The target is HOK39_02970, a UPF0225 family protein from a gammaproteobacterium, or possibly just one domain of it. The binding site takes in a stretch near its N-terminus and a neighbouring set of strands, where hydrophobic side chains lie among lysines.

Target sequence: MAEFILRCSVSNCPCGQPTVAEACCATLLSGHQSAETCERLMRARYTAYVQRNASFLIASWHPSTRPKTVPFDDLTHWIGLKVIKSRGGAADASGEVEFIATFKQQGKAYKMHERSAFIREQGQWFYLDGTIL

Starting design, an 86-residue minibinder: QLHFNFTDDQADVLAELIEEGGEGFTPLHLLEAAEDFGILNVDPDASPEERERIARDVLDSLMEHARERAAQGDTAVLAVLEARFQ

Modelled complex:
Amino acid sequence: MAEFILRCSVSNCPCGQPTVAEACCATLLSGHQSAETCERLMRARYTAYVQRNASFLIASWHPSTRPKTVPFDDLTHWIGLKVIKSRGGAADASGEVEFIATFKQQGKAYKMHERSAFIREQGQWFYLDGTIL
Amino acid sequence: QLHFNFTDDQADVLAELIEEGGEGFTPLHLLEAAEDFGILNVDPDASPEERERIARDVLDSLMEHARERAAQGDTAVLAVLEARFQ
């Protein structure tokens, strides 16, 4: 009897939202949805870094700032993301996300505080650039 | 009841913080550590009662992760958890 009690199991998305990954970043990474807000895009880009998904990162980068390749660092292990504040929704042409990304490197945890800028063109959000704070 | 999937690196960081926290480290301290490192985020409007429940679910999930690793020969995280939370 006890082994038949269904335990609701909800996996967090890598970006830290308290929902299953299939309803969070995965829908953007698969291309089933586009980002409605720049925060949704920023979270999907973070998840793309975690999953080493260069195709999504390049495609979501604004052409004016897009690098030729995305350099993934094998020594950096992302462990968390905390969005501090954001602006930029369906009615906006530009947006901004301030966040802390945490990572482990050589056995020690570090925090990176960044403010990222986004631009919306023809209904699609693109990452523009970021400033380390 | 919520279940959280932790990566090995996330669990390692949480275990290190549990060790540093000493004998007074509680499930609420664990939840706060996970939030501080962005490992998970809780609705800021959650009641104290909801936070206590989430904290227990986080500990249970970390314990499950640790047991799975121990079954594969990596016992370090489980040892930390059992020493603190029995």
């Amino acid at each position: 009897m006890a082994e038949f009690i269904l335990r609701c199991s909800v996996s967090n998305c890598p970006c830290g939202q308290p929902t299953v990954a299939e309803a969070c970043c995965a829908t953007l990474l698969s291309g089933h949805q586009s980002a409605e807000t720049c925060e949704r895009l920023m979270r999907a880009r973070y998840t793309a870094y975690v999953q080493r998904n260069a195709s999504f990162l390049i495609a979501s980068w604004h052409p004016s700032t897009r690098p030729k390749t995305v350099p993934f660092d094998d020594l950096t292990h992302w462990i968390g993301l905390k969005v501090i504040k954001s602006r930029g929704g369906a009615a906006d042409a530009s947006g901004e996300v301030e966040f802390i990304a945490t990572f482990k490197q050589q056995g020690k945890a570090y925090k990176m505080h960044e403010r990222s800028a986004f631009i919306r063109e023809q209904g699609q959000w693109f990452y523009l650039d970021g400033t380390i704070l | 009841q919520l279940h959280f999937n932790f990566t090995d690196d996330q669990a390692d960081v949480l275990a290190e913080l549990i060790e540093e926290g000493g004998e007074g480290f509680t499930p609420l301290h664990l939840l706060e550590a996970a939030e501080d490192f962005g490992i998970l985020n809780v609705d800021p409007d959650a009641s104290p009662e909801e936070r206590e429940r989430i904290a227990r679910d986080v500990l249970d999930s970390l314990m499950e992760h640790a047991r799975e690793r121990a079954a594969q020969g990596d016992t370090a995280v489980l040892a930390v958890l059992e020493a603190r939370f029995q």

Nobody has measured binding here, so every structure and outcome is a computed prediction.

Initially, the binder's N-terminal loop runs along target Arg7 to Asn12. Its first two helices meet target Ile79, Lys104 and Lys111, and the following loop bonds to the backbone of target Gly16 and Leu81. Each trial mutates the best binder so far, called the reference.

## Trial 1: L40R

L40R is predicted to be highly damaging. Binder Leu40 only grazes target Asn12 and Gly16, yet the arginine variant has no reliable placement. A positive charge may be unwelcome near target Arg43, or the leucine may support the binder's own loop.

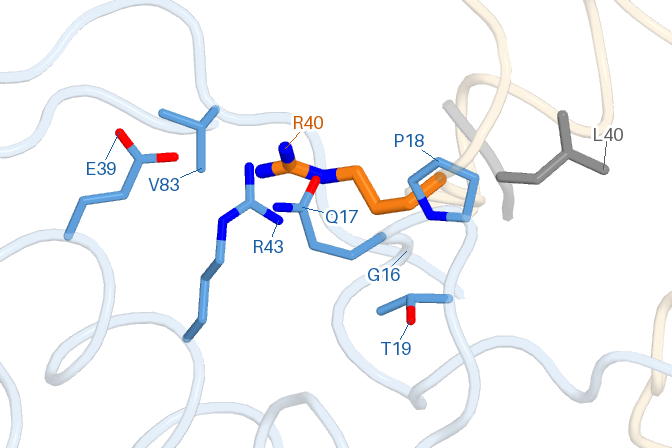
L40R overlaid on the reference pose near target Gly16, Pro18 and Arg43, with the old side chain gray, the new one orange and target residues blue. Throughout, dashed lines are the polar contacts of just the one model drawn; some don't hold up in repeat predictions, and the text doesn't count them.

## Trial 2: V13F+F37Y

V13F+F37Y is predicted to be tolerated, with no net gain. In the binder's first helix, Phe13 keeps valine's contacts with target Ile79 and Ala109 and adds Lys104. In the second, Tyr37 reaches target Lys111 but loses a backbone hydrogen bond to Thr102. Binder Glu16 also replaces Asp9 in a salt bridge with target Lys104. Gains and losses may cancel, and the reference stays.

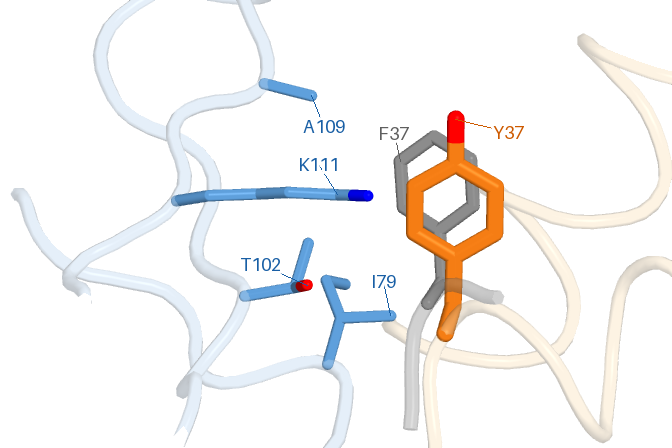
F37Y with target Ile79, Thr102, Ala109 and Lys111.

## Trial 3: Q1D+E64H

Little change is expected from Q1D+E64H, so it is not kept. The binder's terminal Gln1 hardly engages the target, and Asp1 has no lasting contact. His64, in the third helix, gives up glutamate's salt bridge to target Arg7, and binder His3 loses its hydrogen bond there too. These links appear dispensable.

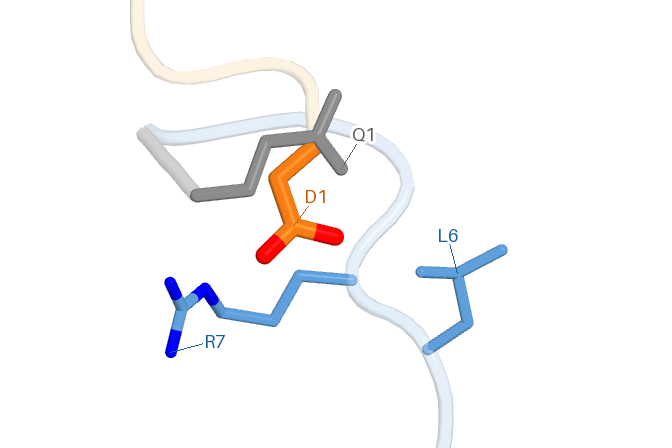
Q1D beside target Leu6 and Arg7.

## Trial 4: H3S+D9Q

H3S+D9Q is expected to hurt. Binder Ser3 trades histidine's contacts with target Arg7 and Ser9 for a backbone bond to Val10. In the first helix, binder Asp9 hydrogen-bonds to target His77 and forms a salt bridge with Lys104, whereas neutral Gln9 merely rests against His77. The lost charge is a plausible cause, though this pair cannot establish it.

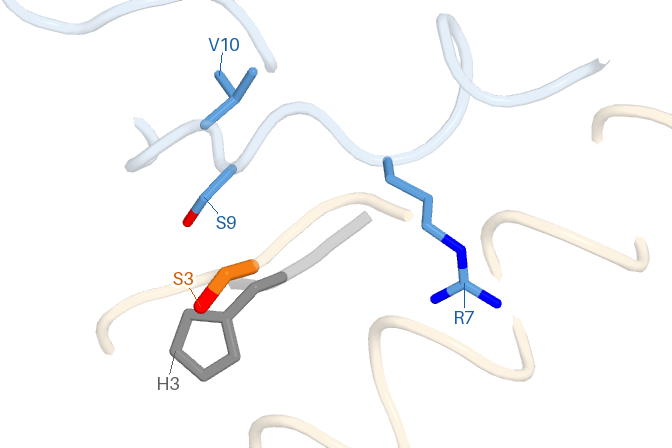
H3S with target Arg7, Ser9 and Val10.

## Trial 5: H3N+D9Q

The prediction for H3N+D9Q is that it hurts. Binder Asn3 holds no persistent target contact, and Gln9 again lacks both polar links. Two different residues at position 3 giving a similar result casts suspicion on the shared D9Q.

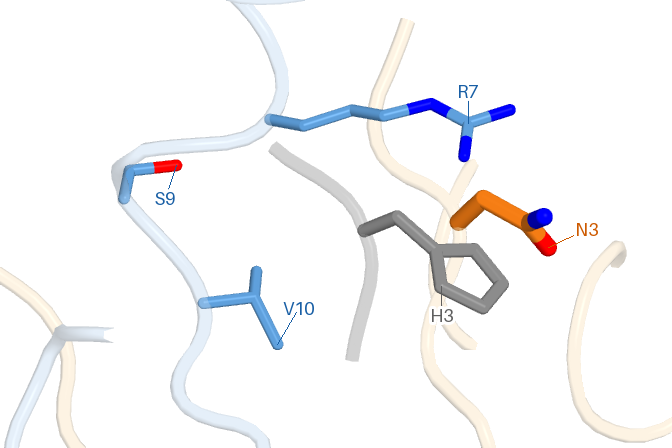
H3N with target Arg7, Ser9 and Val10.

## Trial 6: D9H+G38H

D9H+G38H is predicted to be severely damaging. The variant cannot be placed with confidence, so its contacts are unknown. It removes binder Asp9's charge and adds a ring at Gly38, whose backbone bonds to that of target Leu81. Such a close approach may leave little room for a side chain, but either mutation could be responsible.

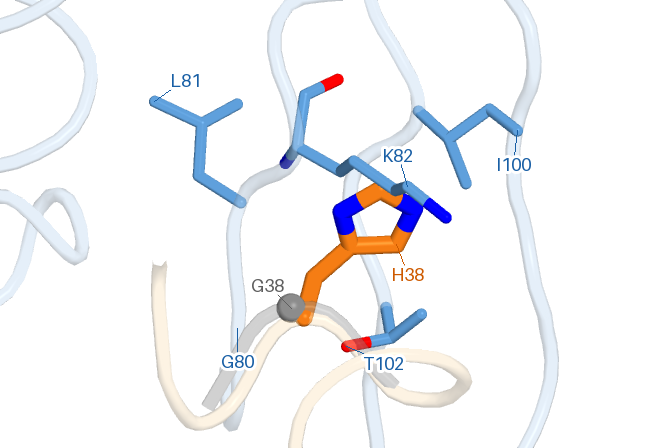
G38H overlaid on the reference pose near target Gly80, Leu81 and Lys82.

## Trial 7: V13Y+L40F

Expect V13Y+L40F to hurt badly. Binder Tyr13 retains valine's packing against target Ile79 and Ala109, while Phe40 only brushes Gly16. Binder Asp9 loses target Lys104, but that also happens in the tolerated trial 2, so the contacts do not explain the size of the drop. Both variants lacking binder Leu40 fare poorly, hinting at a structural role for it.

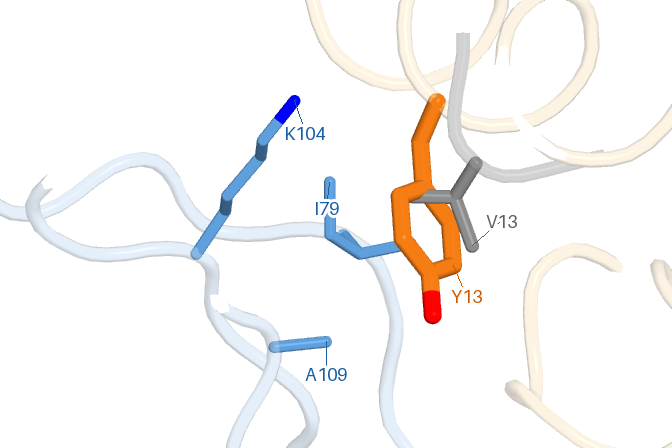
V13Y with target Ile79, Lys104 and Ala109.

## Trial 8: Q1Y+Q10N

Q1Y+Q10N is predicted to be damaging. Binder Tyr1 gains packing against target Ile5 and Leu6, where glutamine had little contact. In the first helix, Asn10 still touches target Ile79 but loses Gln10's hydrogen bond to its backbone. Asparagine is one methylene shorter and may simply not reach, a loss that could outweigh the new packing.

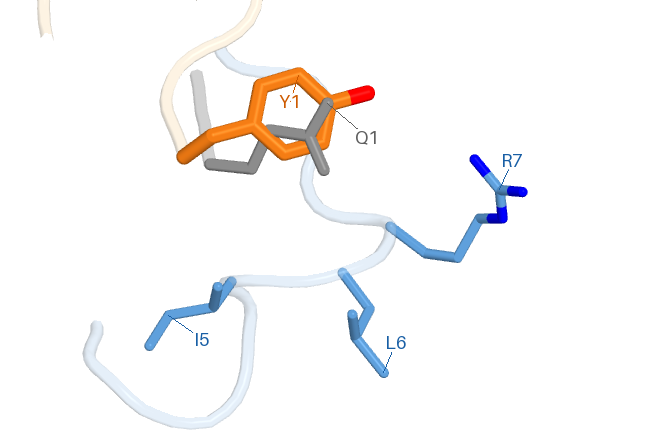
Q1Y beside target Ile5, Leu6 and Arg7.

## Trial 9: I39V

I39V is predicted to be tolerated, leaving the reference in place. Binder Ile39, in the loop after the second helix, lightly touches target Asn12, Gly16, Ile79 and Gly80. The smaller valine skims only the last two, so the extra carbon seems to contribute little here.

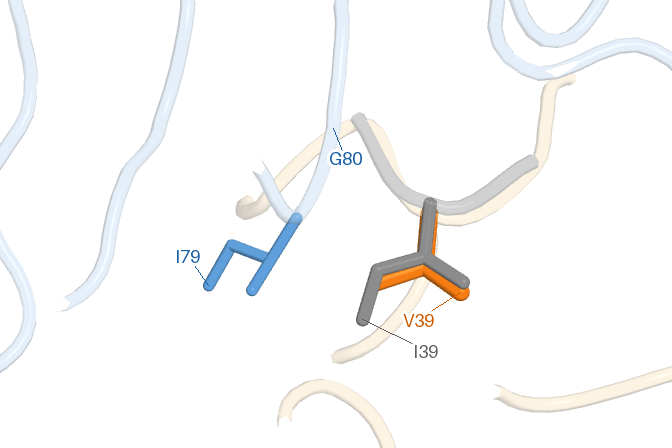
I39V with target Ile79 and Gly80.

## Trial 10: N5T+I39N

No real difference is expected with N5T+I39N, and it is not retained. The binder shifts on the target: Thr5 loses asparagine's hydrogen bond to target Ser11, while Asn39 now packs against that serine and bonds to its backbone. Binder Phe37 moves from target Thr102 to Ile79. This looks like an exchange of comparable contacts.

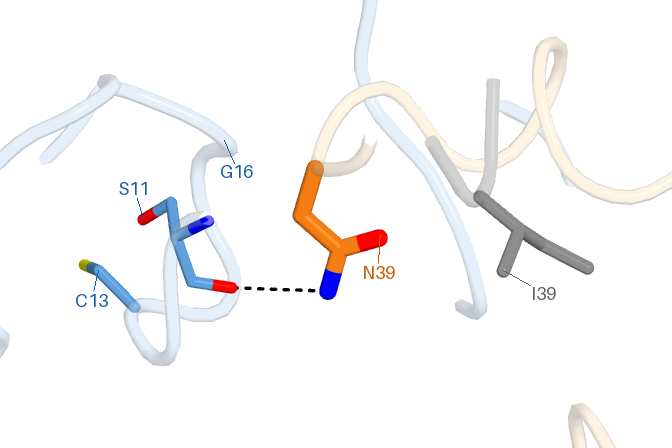
I39N with target Ser11, Cys13 and Gly16, the old binder overlaid on the new pose.

## Trial 11: D9Q

On its own, D9Q is expected to hurt. Binder Gln9 keeps packing against target His77 but loses the hydrogen bond and the Lys104 salt bridge. Binder Asp12 also lets go of that lysine, and a new bridge from Glu16 does not make up for it. A short carboxylate apparently serves both target residues better than a longer amide, which could account for trials 4 and 5.

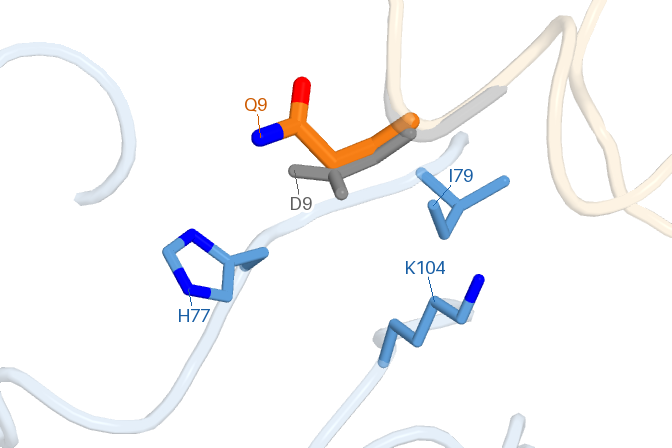
D9Q with target His77, Ile79 and Lys104.

## Trial 12: F37Y

F37Y alone is predicted to be advantageous and becomes the reference. Binder Tyr37 preserves phenylalanine's packing and backbone hydrogen bond with target Thr102, and adds contact with Lys111. A ring with a polar tip plausibly suits a lysine's aliphatic stem and charged end. By comparison, V13F seems to cancel this benefit in trial 2.

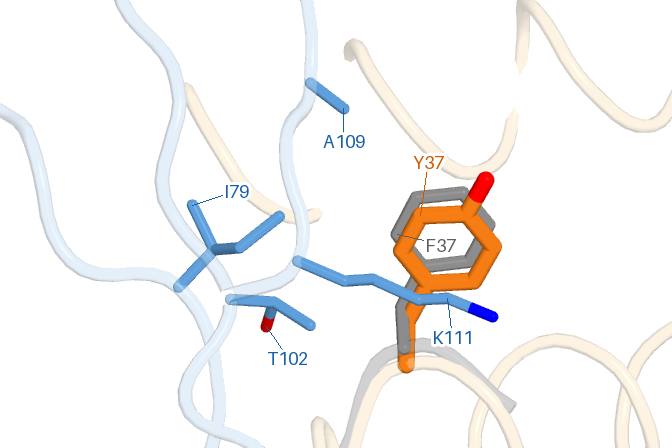
F37Y among target Ile79, Thr102, Ala109 and Lys111.

## Trial 13: H3M+D9Q

H3M+D9Q is expected to hurt considerably. In this reference, binder His3 lies against target Arg7 and makes backbone bonds with Cys8 and Val10. Met3 keeps all of these and adds packing on Cys8. Binder Gln9 again loses its polar links to target His77 and Lys104, probably explaining part of the decline, though not its full size.

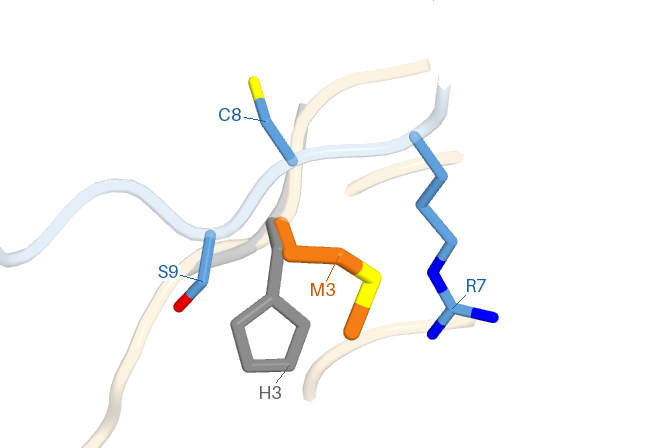
H3M with target Arg7, Cys8 and Ser9.

## Trial 14: A34V+N41E

A34V+N41E is expected to help, and both mutations carry forward. Binder position 34, in the second helix, has no sustained target contact as alanine or valine. In the following loop, Glu41 keeps asparagine's backbone bond to target Gly16, replaces a second hydrogen bond there with packing, and gains a salt bridge to Arg43. Binder Tyr37 meanwhile exchanges target Lys111 for Ile79 and Ala109. The new charge pair is the likeliest benefit, although neither mutation is tested alone.

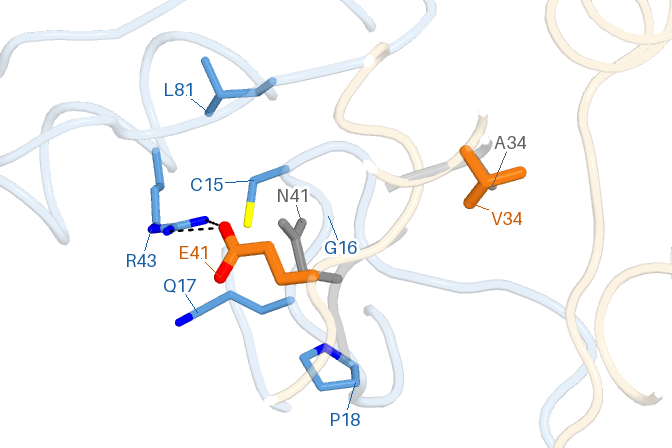
N41E and A34V, with target Gly16, Pro18, Arg43 and Leu81.

## Trial 15: F4V+Y37F

F4V+Y37F is predicted to be advantageous, giving a new reference. Binder Val4 packs against target Asn12 as phenylalanine did. The restored Phe37 drops target Ala109 but keeps Ile79 and Thr102. Binder Leu2 gains contact with target Ser11, and Ile39 engages Asn12 and Ile79. The smaller residue 4 may let the loops settle closer, and tyrosine may matter less now that it no longer meets target Lys111, but the two effects cannot be separated.

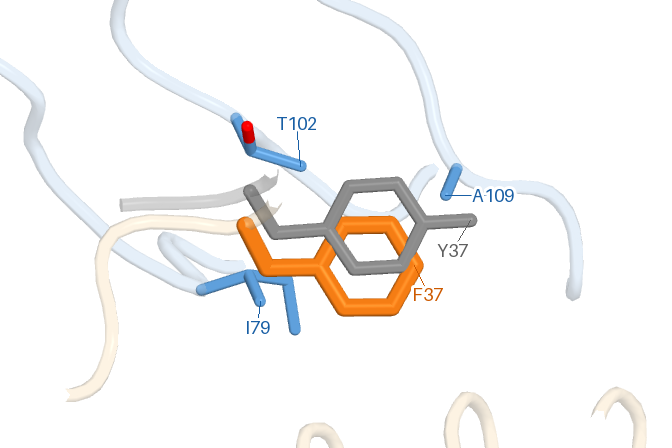
Y37F with target Ile79, Thr102 and Ala109.

## Trial 16: L2E

L2E is predicted to be damaging. Binder Leu2 packs against target Val10 and Ser11, whereas Glu2 only grazes Val10. Next door, binder His3 loses its backbone bond to target Val10, and Val4 loses Asn12. A hydrophobic side chain probably helps hold this loop against the target.

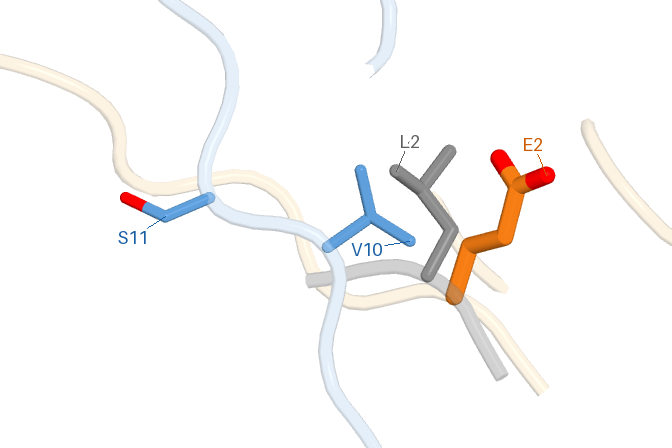
L2E beside target Val10 and Ser11.

## Trial 17: D12M+E16R

Expect D12M+E16R to hurt substantially. It removes two acids from the binder's first helix. Met12 forfeits aspartate's salt bridge to target Lys104 and finds no stable replacement. Glu16 only skirted target Gly107, but Arg16 lies against Lys108, bringing like charges together. Both changes seem ill suited to this positive surface.

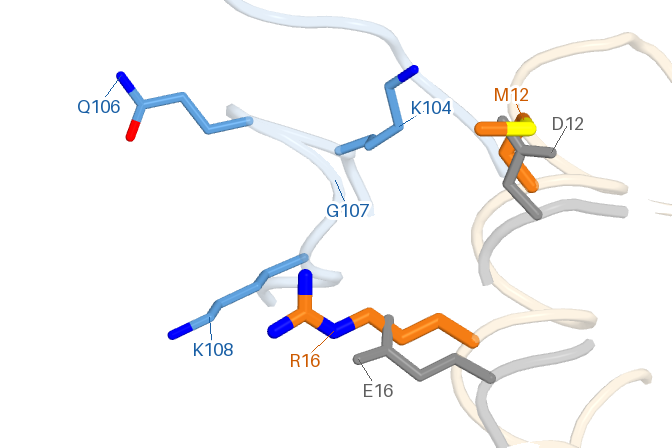
E16R and D12M with target Lys104, Gly107 and Lys108.

## Trial 18: V13I+I39E

V13I+I39E is predicted to be very damaging, and no dependable pose emerges. In the reference, binder Val13 packs against target Lys104 and Ala109, while Ile39 rests on Ile79 and makes a backbone hydrogen bond to Asn12. Since valine and asparagine were tolerated earlier at position 39, a charge beside target Ile79 is the likelier problem, though V13I may contribute.

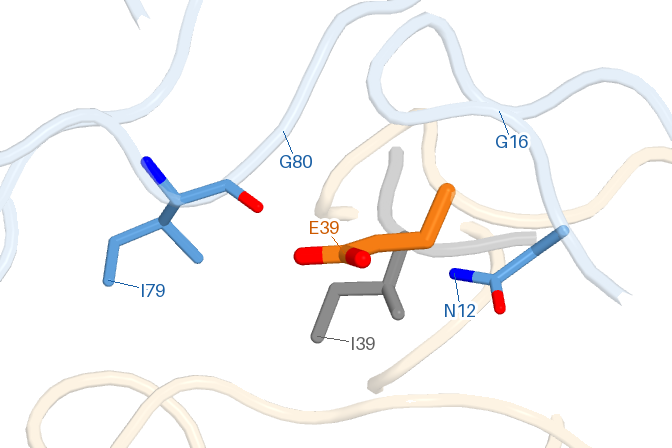
I39E overlaid on the reference pose near target Asn12, Gly16, Ile79 and Gly80.

## The final design

The best design overall comes from trial 15 and differs from the start by F4V+A34V+N41E. It is predicted to be far better than the starting binder, with a confidently modelled interface.

Final sequence: QLHVNFTDDQADVLAELIEEGGEGFTPLHLLEAVEDFGILEVDPDASPEERERIARDVLDSLMEHARERAAQGDTAVLAVLEARFQ

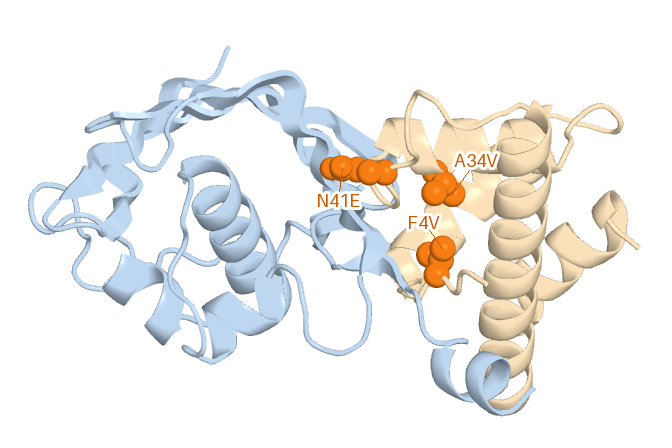
The final complex, with the target pale blue, the binder pale orange and side chains that differ from the start as orange spheres.

The predictions favor a binder that meets this target's positive charges with acids. Binder Asp9, bridging target His77 and Lys104, has the clearest support. Binder Asp12 also pairs with target Lys104, Asp36 with Lys111, and Glu41 with Arg43.

They also favor hydrophobic packing: binder Leu2 on target Val10, a compact Val4 on Asn12, Val13 on Ala109, and an aromatic residue 37 on Ile79 and Thr102, with the choice of phenylalanine or tyrosine apparently depending on context. Binder Gln10 supplies the reach to bond with target Ile79's backbone, while binder His3, Gly38 and Glu41 pair backbone to backbone with target Val10, Leu81 and Gly16.

On the binder, the single mutations argue against glutamine at position 9, glutamate at 2 and arginine at 40. Less certainly, the paired mutations suggest avoiding a shorter side chain at 10, loss of the acid at 12, a positive charge at 16, bulk at 38 and a negative charge at 39.